Biochemist: How does a binder cover exposed hydrophobic side chains while satisfying the backbone groups and charges among them? That is the problem at this site on bacterial 5-methyltetrahydrofolate-homocysteine methyltransferase.

The target sequence is: MTRTELLHKAARERILLLDGAMGSLIQQYKLTEEGFRGERFTQHPSAVQGNNDLLSLTRPDIISAIHEQYLEAGSDIIETNTFNANSISQADYQMEDLVYELNKASAALAAEAARKFSTADKPRFVAGPWDPPTKQPRCHPM

The starting 63-residue minibinder is: VSEDDIDNLPAYLPDDETGVLRPTRLPKSIRLTPEQRAAVRRMAALNGGRPDVKAVINPDYRQ

This is the structural model for those sequences.
């Protein structure tokens, strides 16, 4: 059975819980500008503090930990860290050339977390990236 | 998080072909299990009491 078929079957059999906010949990880490930059972006020409999607590249440990917290709490579906992973939003940080990499890294982190917590009785799923016309998440077979 | 918050979670339907989640209403006849309600409370605790949790449902859930 494919992951897509498994998702549809699960949704017909029970209500599925989607996780909550990423940004508020990130804020609890109280990261500085240097914290957002990590080692890779020390020389980046504009401020990047507040670019939460960037943390999938510079602080993947934090993003993975947040995903795992929601999975441990009981989420059936976790959302990728991609709320602003598009060229328009990333242009505000002069990071529009990173959009593909941001999406790929964020999806990989979410997929790994979902796989780690999945069981036969409680399969876990990944939602994202958002559909631009409606800004609605898209469930992926992960 | 209140019981009323849990009873009125935002709800979504996945599109069968695209997987896009579309807004919908949580049917009054469908209730979260005690285990699911506990999960919502745990997620709210991560977030200072505000879970920002959503339900994903299918109209055929009762099968």
């Amino acid at each position: 059975m494919t992951r897509t078929e498994l998702l549809h079957k699960a949704a017909r059999e029970r209500i599925l819980l989607l996780d909550g906010a990423m940004g508020s949990l990130i804020q609890q880490y109280k990261l500085t500008e240097e914290g957002f930059r990590g080692e890779r972006f020390t020389q980046h020409p504009s401020a990047v503090q507040g670019n939460n999607d960037l943390l999938s590249l510079t602080r993947p440990d934090i993003i993975s930990a947040i995903h795992e917290q929601y999975l441990e709490a009981g989420s059936d579906i976790i959302e990728t860290n991609t709320f602003n992973a598009n060229s328009i939003s990333q242009a505000d940080y002069q990071m529009e050339d990173l959009v593909y990499e941001l999406n790929k890294a964020s999806a990989a982190l979410a997929a790994e977390a979902a796989r780690k917590f999945s069981t036969a009785d409680k399969p876990r799923f990944v939602a994202g990236p958002w559909d631009p016309p409606t800004k609605q998440p898209r469930c992926h077979p992960m | 998080v209140s019981e009323d918050d849990i009873d009125n979670l935002p709800a979504y339907l996945p599109d069968d072909e695209t997987g896009v989640l579309r807004p919908t209403r949580l049917p009054k006849s469908i209730r979260l299990t005690p285990e699911q309600r506990a999960a919502v409370r745990r997620m709210a605790a991560l977030n200072g009491g505000r879970p920002d949790v959503k339900a994903v449902i299918n109209p055929d859930y009762r099968q």

Structural biologist: Every structure and outcome here is computed, with no experimental confirmation. Substitutions are in the binder, and each variant is compared with the template, the best design so far.

Biochemist: Helical Met43 lies against target Leu17, Tyr70 and Ser75; Arg22 and Arg31 only graze the target. Estimate whether p.Arg22Met/p.Arg31Asp/p.Met43Phe improves, impairs or maintains binding.

Structural biologist: It likely impairs binding, by prediction. Phe43 adds target Ala73, but the binder shifts, losing backbone hydrogen bonds to target Pro137 and Cys139. The rigid ring may fit less easily than methionine.

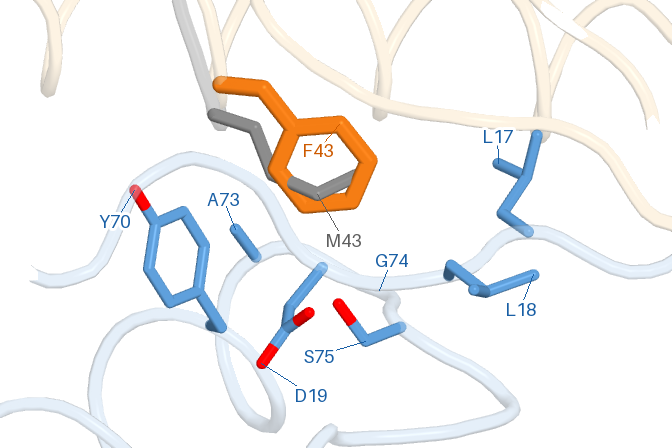
Binder p.Met43Phe, old side chain gray and new orange, with target residues including Leu17, Tyr70 and Ser75 in blue. In every panel, a dashed line is a polar contact in that particular model; only those that persist from model to model count as bonds in the text.

Biochemist: Loop residue Asn47 hydrogen-bonds to target Ser24, and strand residue Arg22 brushes target Gln136. Does p.Arg22Thr/p.Asn47Ser make the binder stickier?

Structural biologist: No, it is predicted to be about equally sticky. Thr22 still brushes the target, while the shorter Ser47 loses the hydrogen bond, suggesting that bond is dispensable.

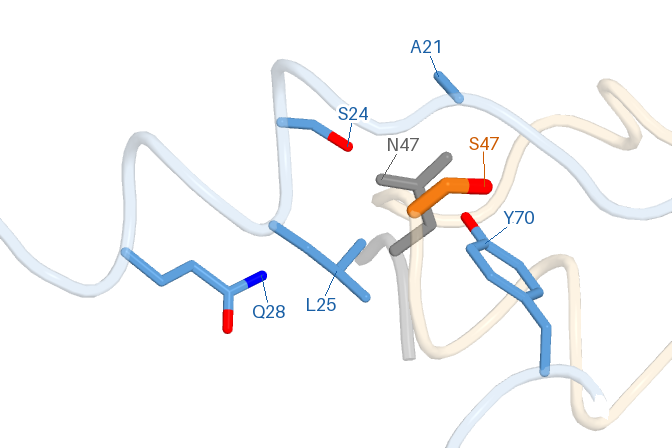
Binder p.Asn47Ser with target Ser24, Leu25 and Tyr70.

Biochemist: In the binder's loops, Leu9 skims target Leu17 and Asp60 skims target Arg12. What does p.Leu9Glu/p.Asp60Gly do to affinity?

Structural biologist: It lowers predicted affinity. Neither replacement holds a contact. Losing an acid near arginine may matter, but such faint contacts explain little.

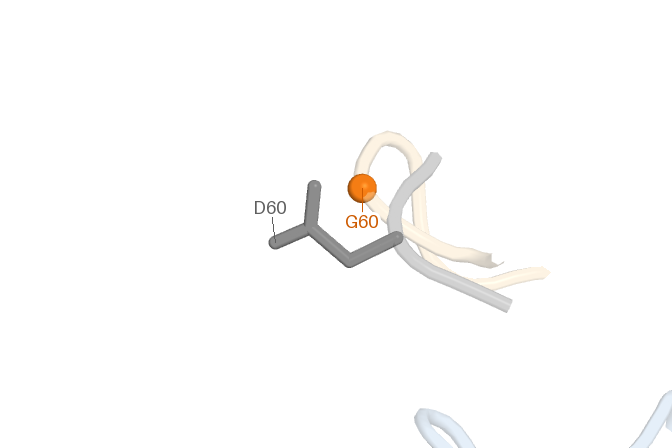
Binder p.Asp60Gly, with no target residue close enough to draw.

Biochemist: Loop residue Asp52 rests on target Ala21; strand residue Ala55 hardly reaches target Ile15 and Leu16. Would p.Asp52Arg/p.Ala55Val be a gain or a loss?

Structural biologist: A predicted gain, and this becomes the template. Arg52 keeps its partner, while Val55 settles against target Ile15. Extra hydrophobic burial is plausible, though either substitution could contribute.

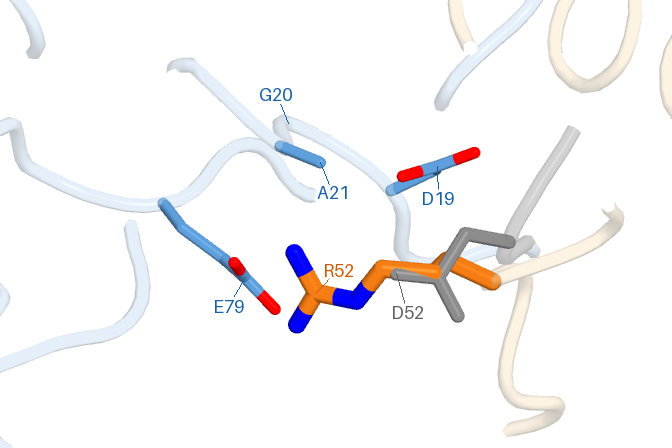
Binder p.Asp52Arg with target Asp19, Ala21 and Glu79.

Biochemist: Loop residue Val53 meets target Leu17 and Asp19. Strand residue Val56 contacts target Leu18 and Ile77 and pairs backbones with target Leu16. Does p.Val53Leu/p.Val56Ala compromise binding?

Structural biologist: Yes, severely in the prediction. Leu53 makes only glancing contacts, and Ala56 meets target Ile15 instead, without the backbone bond. Beta-branched valine probably supports both strand shape and packing.

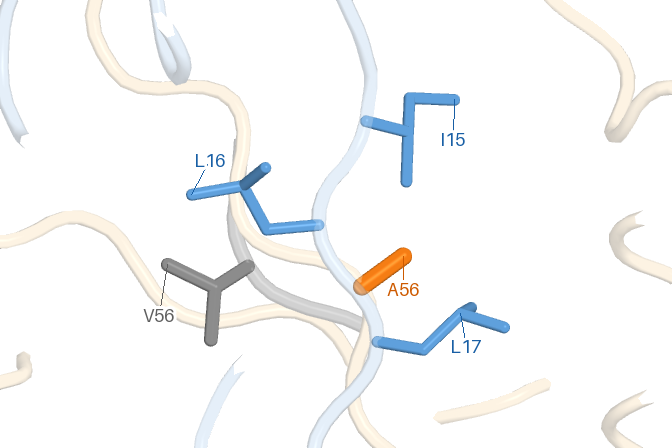
Binder p.Val56Ala, the old binder overlaid on the new pose, with target Ile15, Leu16 and Leu17.

Biochemist: Loop residue Leu32 covers target Ile15 and Leu17. Binder Asp16 grazes the target, and Asp4 has no lasting contact. Does p.Asp4Glu/p.Asp16Glu/p.Leu32Phe improve recognition?

Structural biologist: No, predicted recognition worsens. Neither glutamate engages, and Phe32 retains only target Ile15. A flat ring may bridge the two aliphatic side chains poorly.

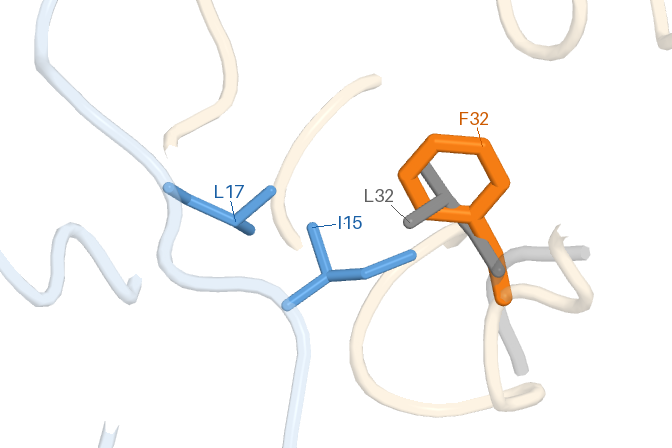
Binder p.Leu32Phe with target Ile15 and Leu17.

Biochemist: Val55 sits against target Ile15, and loop residue Thr18 skims target Arg138 and Cys139. Should p.Thr18Val/p.Val55Trp improve, impair or maintain binding?

Structural biologist: It is expected to impair it greatly. Val18 brushes target Thr4. Trp55 reaches target Ile15 and Leu17, but binder Leu32 loses target Ile15, so the indole may crowd its neighbors.

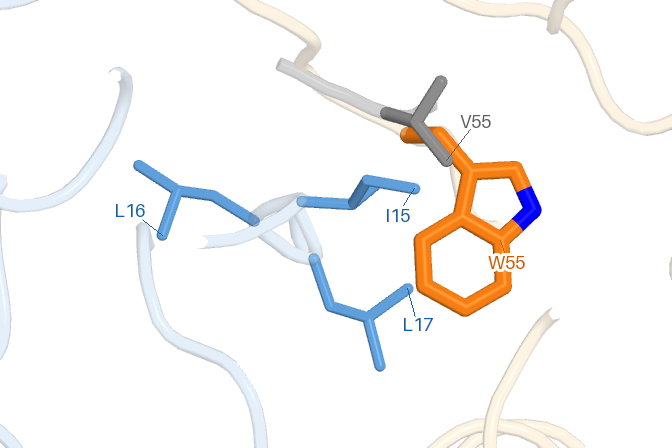
Binder p.Val55Trp with target Ile15, Leu16 and Leu17.

Biochemist: Strand residue Leu21 pairs backbones with target Pro137 and touches target Cys139; loop residue Asn58 meets target Ala11 and Arg12. Is p.Leu21Pro/p.Asn58Arg stickier?

Structural biologist: No, far less sticky as modelled. Backbone bonds to target Pro137 and Cys139 disappear, and Arg58 sits near target Arg12. Proline's missing amide hydrogen and charge repulsion could both hurt.

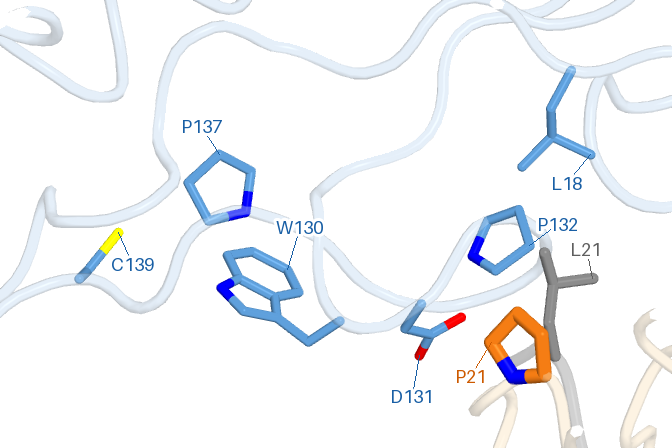
Binder p.Leu21Pro with target Trp130, Pro137 and Cys139.

Biochemist: Strand residue Pro23 touches target Gln136. Helical Arg42 hydrogen-bonds to target Ala73's backbone, while Met43 spans target Leu17, Asp19, Tyr70 and Ser75. What does p.Pro23Asp/p.Arg42Ser/p.Met43Leu do to affinity?

Structural biologist: Computed affinity falls sharply. Asp23 disengages, Ser42 loses the bond, and Leu43 contacts only target Tyr70 and Ala73. Pairing with target Pro137 and Cys139 also goes. The shorter helix side chains may lack reach.

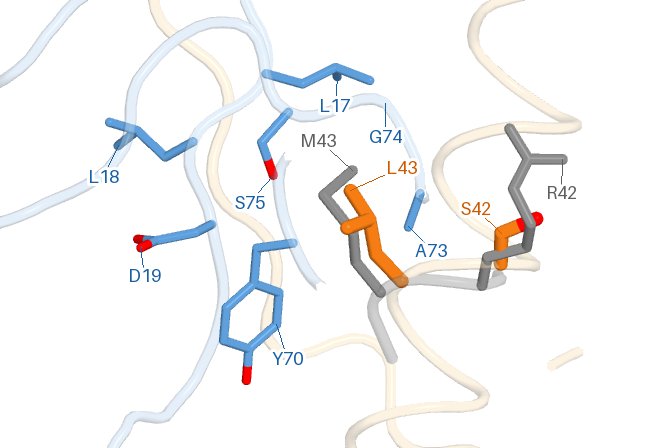
Binder p.Arg42Ser/p.Met43Leu with target Leu17, Tyr70, Ala73 and Ser75.

Biochemist: Helical Gln36 hydrogen-bonds to target Ile15's backbone and leans on target Leu17; Pro23 meets target Gln136. Is p.Pro23Tyr/p.Gln36Met a gain or a loss?

Structural biologist: A large predicted loss. Tyr23 scarcely reaches its partner, and Met36 keeps both neighbors without the hydrogen bond. Leaving a backbone group unsatisfied may be costly, as may replacing the proline.

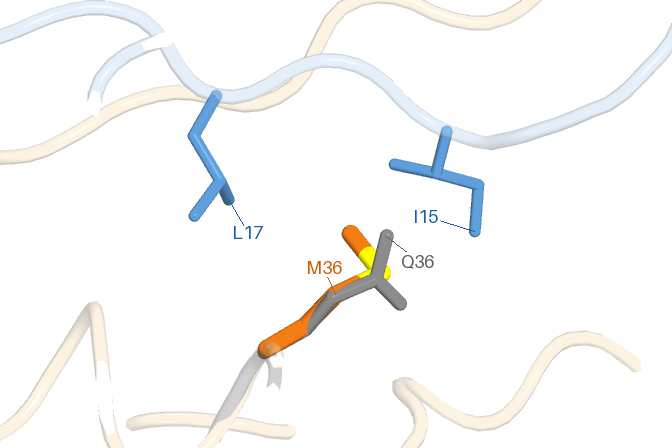
Binder p.Gln36Met with target Ile15 and Leu17.

Biochemist: Loop residue Asp16 grazes target Thr4 and His8; strand residue Gly19 pairs backbones with target Cys139. Tell me if p.Asp16Pro/p.Gly19Thr compromises binding.

Structural biologist: It doesn't; predicted binding strengthens, making this the template. Pro16's backbone hydrogen-bonds to target His8. Thr19 keeps the pairing, adds a bond to target Cys139's backbone and contacts target Thr4 and Leu7. Both substitutions may also stiffen this segment.

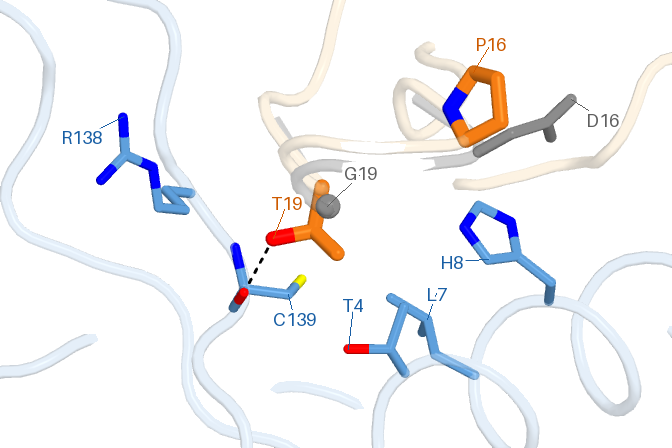
Binder p.Asp16Pro/p.Gly19Thr with target Thr4, Leu7, His8 and Cys139.

Biochemist: Strand residue Val20 touches target Gln136 and Arg138, Val55 meets target Ile15, and Asn58 now pairs backbones with target Ala11. Does p.Val20Glu/p.Val55Pro/p.Asn58His improve recognition?

Structural biologist: No, modelled recognition worsens. His58 hydrogen-bonds to target His8 and Arg12, but Glu20 loses target Arg138, Pro55 loosens, and binder Lys54 loses its salt bridge to target Glu79. Proline may distort the strand.

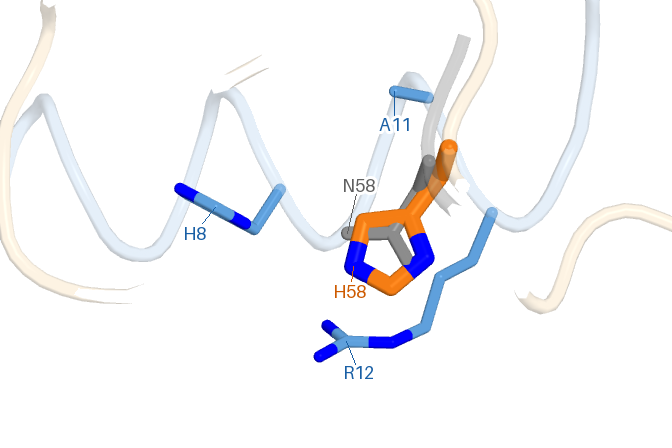
Binder p.Asn58His with target His8, Ala11 and Arg12.

Biochemist: From those same template contacts, estimate whether p.Val20Glu/p.Asn58His alone improves, impairs or maintains binding.

Structural biologist: It is predicted to maintain it, so the template stays. Glu20 rests against target Arg138, and His58 hydrogen-bonds to target Arg12. This implicates Pro55 in the preceding loss.

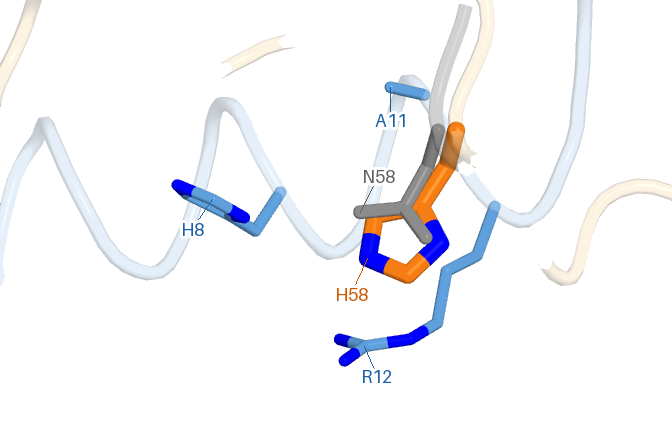
Binder p.Asn58His beside target His8, Ala11 and Arg12.

Biochemist: Binder loop residue Glu17 has no stable target contact. Does adding a substitution there, giving p.Glu17Lys/p.Val20Glu/p.Asn58His, make the binder stickier?

Structural biologist: No, about equally sticky by prediction. Lys17 merely brushes target Thr4, and binder Leu21 loses some packing. Position 17 seems too peripheral for its charge to matter much.

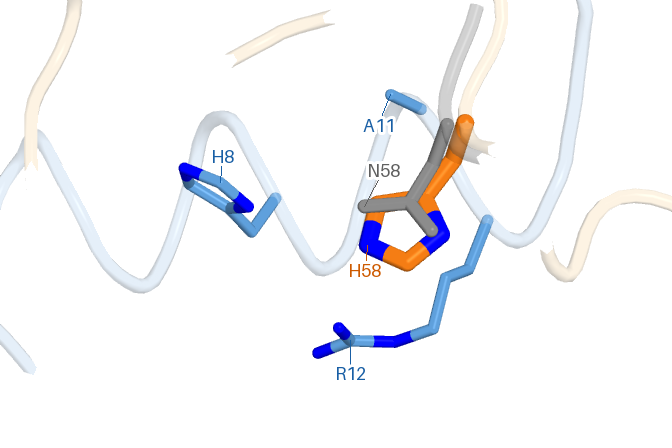
Binder p.Asn58His near target His8, Ala11 and Arg12.

Biochemist: Strand residue Pro14 lies against target His8. With the same pair, what does p.Pro14Leu/p.Val20Glu/p.Asn58His do to affinity?

Structural biologist: It raises predicted affinity, and all three enter the template. Leu14 meets target Leu7, while binder Tyr12 gains target Leu18 and Pro137. Since the pair alone is neutral, Leu14 appears responsible, perhaps through better hydrophobic packing.

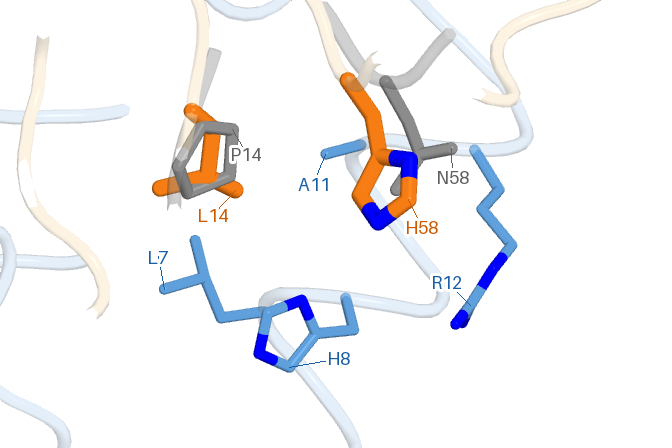
Binder p.Pro14Leu/p.Asn58His with target Leu7, His8, Ala11 and Arg12.

Biochemist: Helical Leu46 contacts target Gln69 and Tyr70. Ala39 skims target Leu17, Ala73 and Gly74, and loop residue Arg62 grazes target Arg12. Would p.Ala39Ile/p.Leu46Tyr/p.Arg62Tyr be a gain or a loss?

Structural biologist: A computed loss. Ile39 fits closer, and Tyr46 adds hydrogen bonds with target Gln28 and Gln69, but Tyr62 disengages and binder Met43 loses target Leu17. Added bulk may disturb the helix's seating.

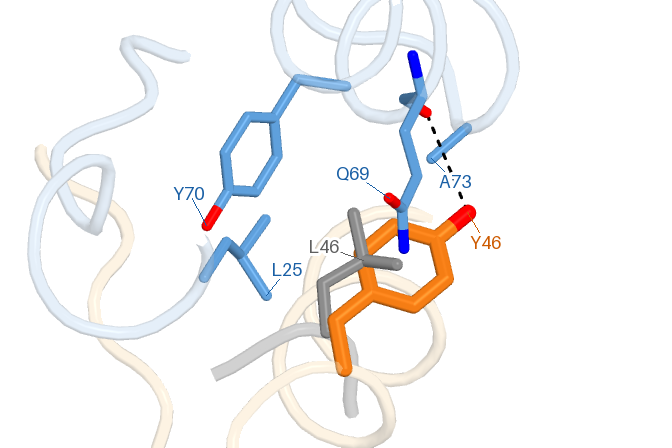
Binder p.Leu46Tyr with target Leu25, Gln69, Tyr70 and Ala73.

Biochemist: Strand residue Lys54 pairs backbones with target Leu18 and forms a salt bridge with target Glu79; loop residue Arg31 brushes target Ile15. Does p.Arg31Asn/p.Lys54Met compromise binding?

Structural biologist: Yes, predicted binding is compromised. Asn31 loses contact. Met54 keeps the backbone bond and lies against target Leu18, which probably cannot make up for the missing charge pair.

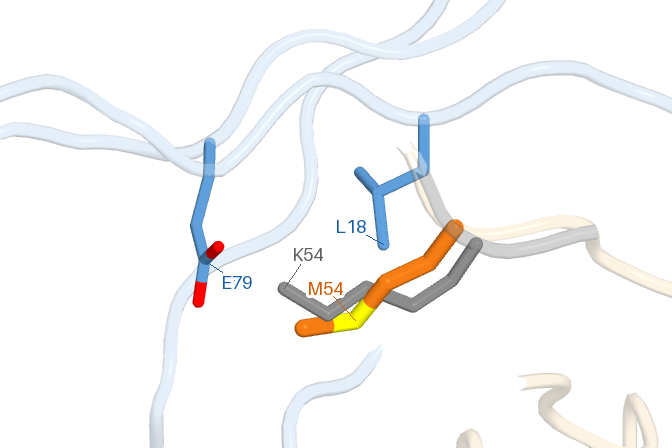
Binder p.Lys54Met with target Leu18 and Glu79.

Biochemist: Which design is best overall?

Structural biologist: The template carrying p.Pro14Leu/p.Asp16Pro/p.Gly19Thr/p.Val20Glu/p.Asp52Arg/p.Ala55Val/p.Asn58His. It is predicted to bind far better than the starting design, with a confidently modelled interface.

Its sequence is: VSEDDIDNLPAYLLDPETTELRPTRLPKSIRLTPEQRAAVRRMAALNGGRPRVKVVIHPDYRQ

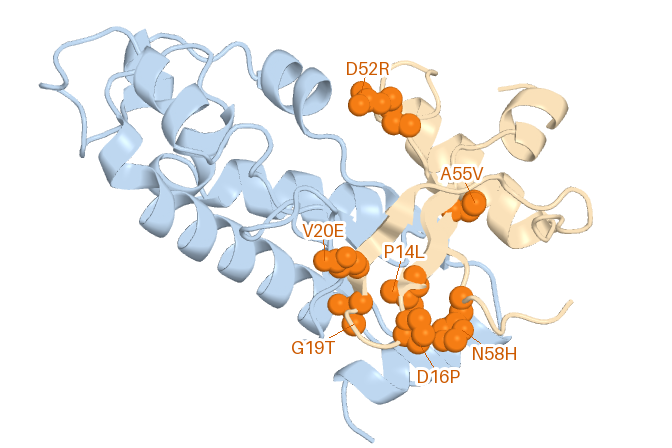
The final complex, target pale blue and binder pale orange, with side chains that differ from the start as orange spheres.

Biochemist: What does this target want from a binder?

Structural biologist: The predictions favor backbone pairing surrounded by fitted hydrophobic side chains. Binder Thr19 and Leu21 pair with target Cys139 and Pro137, and binder Lys54 and Val56 with target Leu18 and Leu16. Around them, the binder does best with leucine at 14 and 32, valine at 53, 55 and 56, and flexible methionine at 43. Favored polar contacts join binder Gln36 and Arg42 to the target backbone, and binder Lys54 to target Glu79.

They disfavor proline at binder strand positions 21 and 55, though it suits 16 and 23. They also disfavor aromatic bulk at 32, 43, 46 and 55, and arginine beside target Arg12. Most of these preferences come from combined substitutions, so individual contributions remain inferences.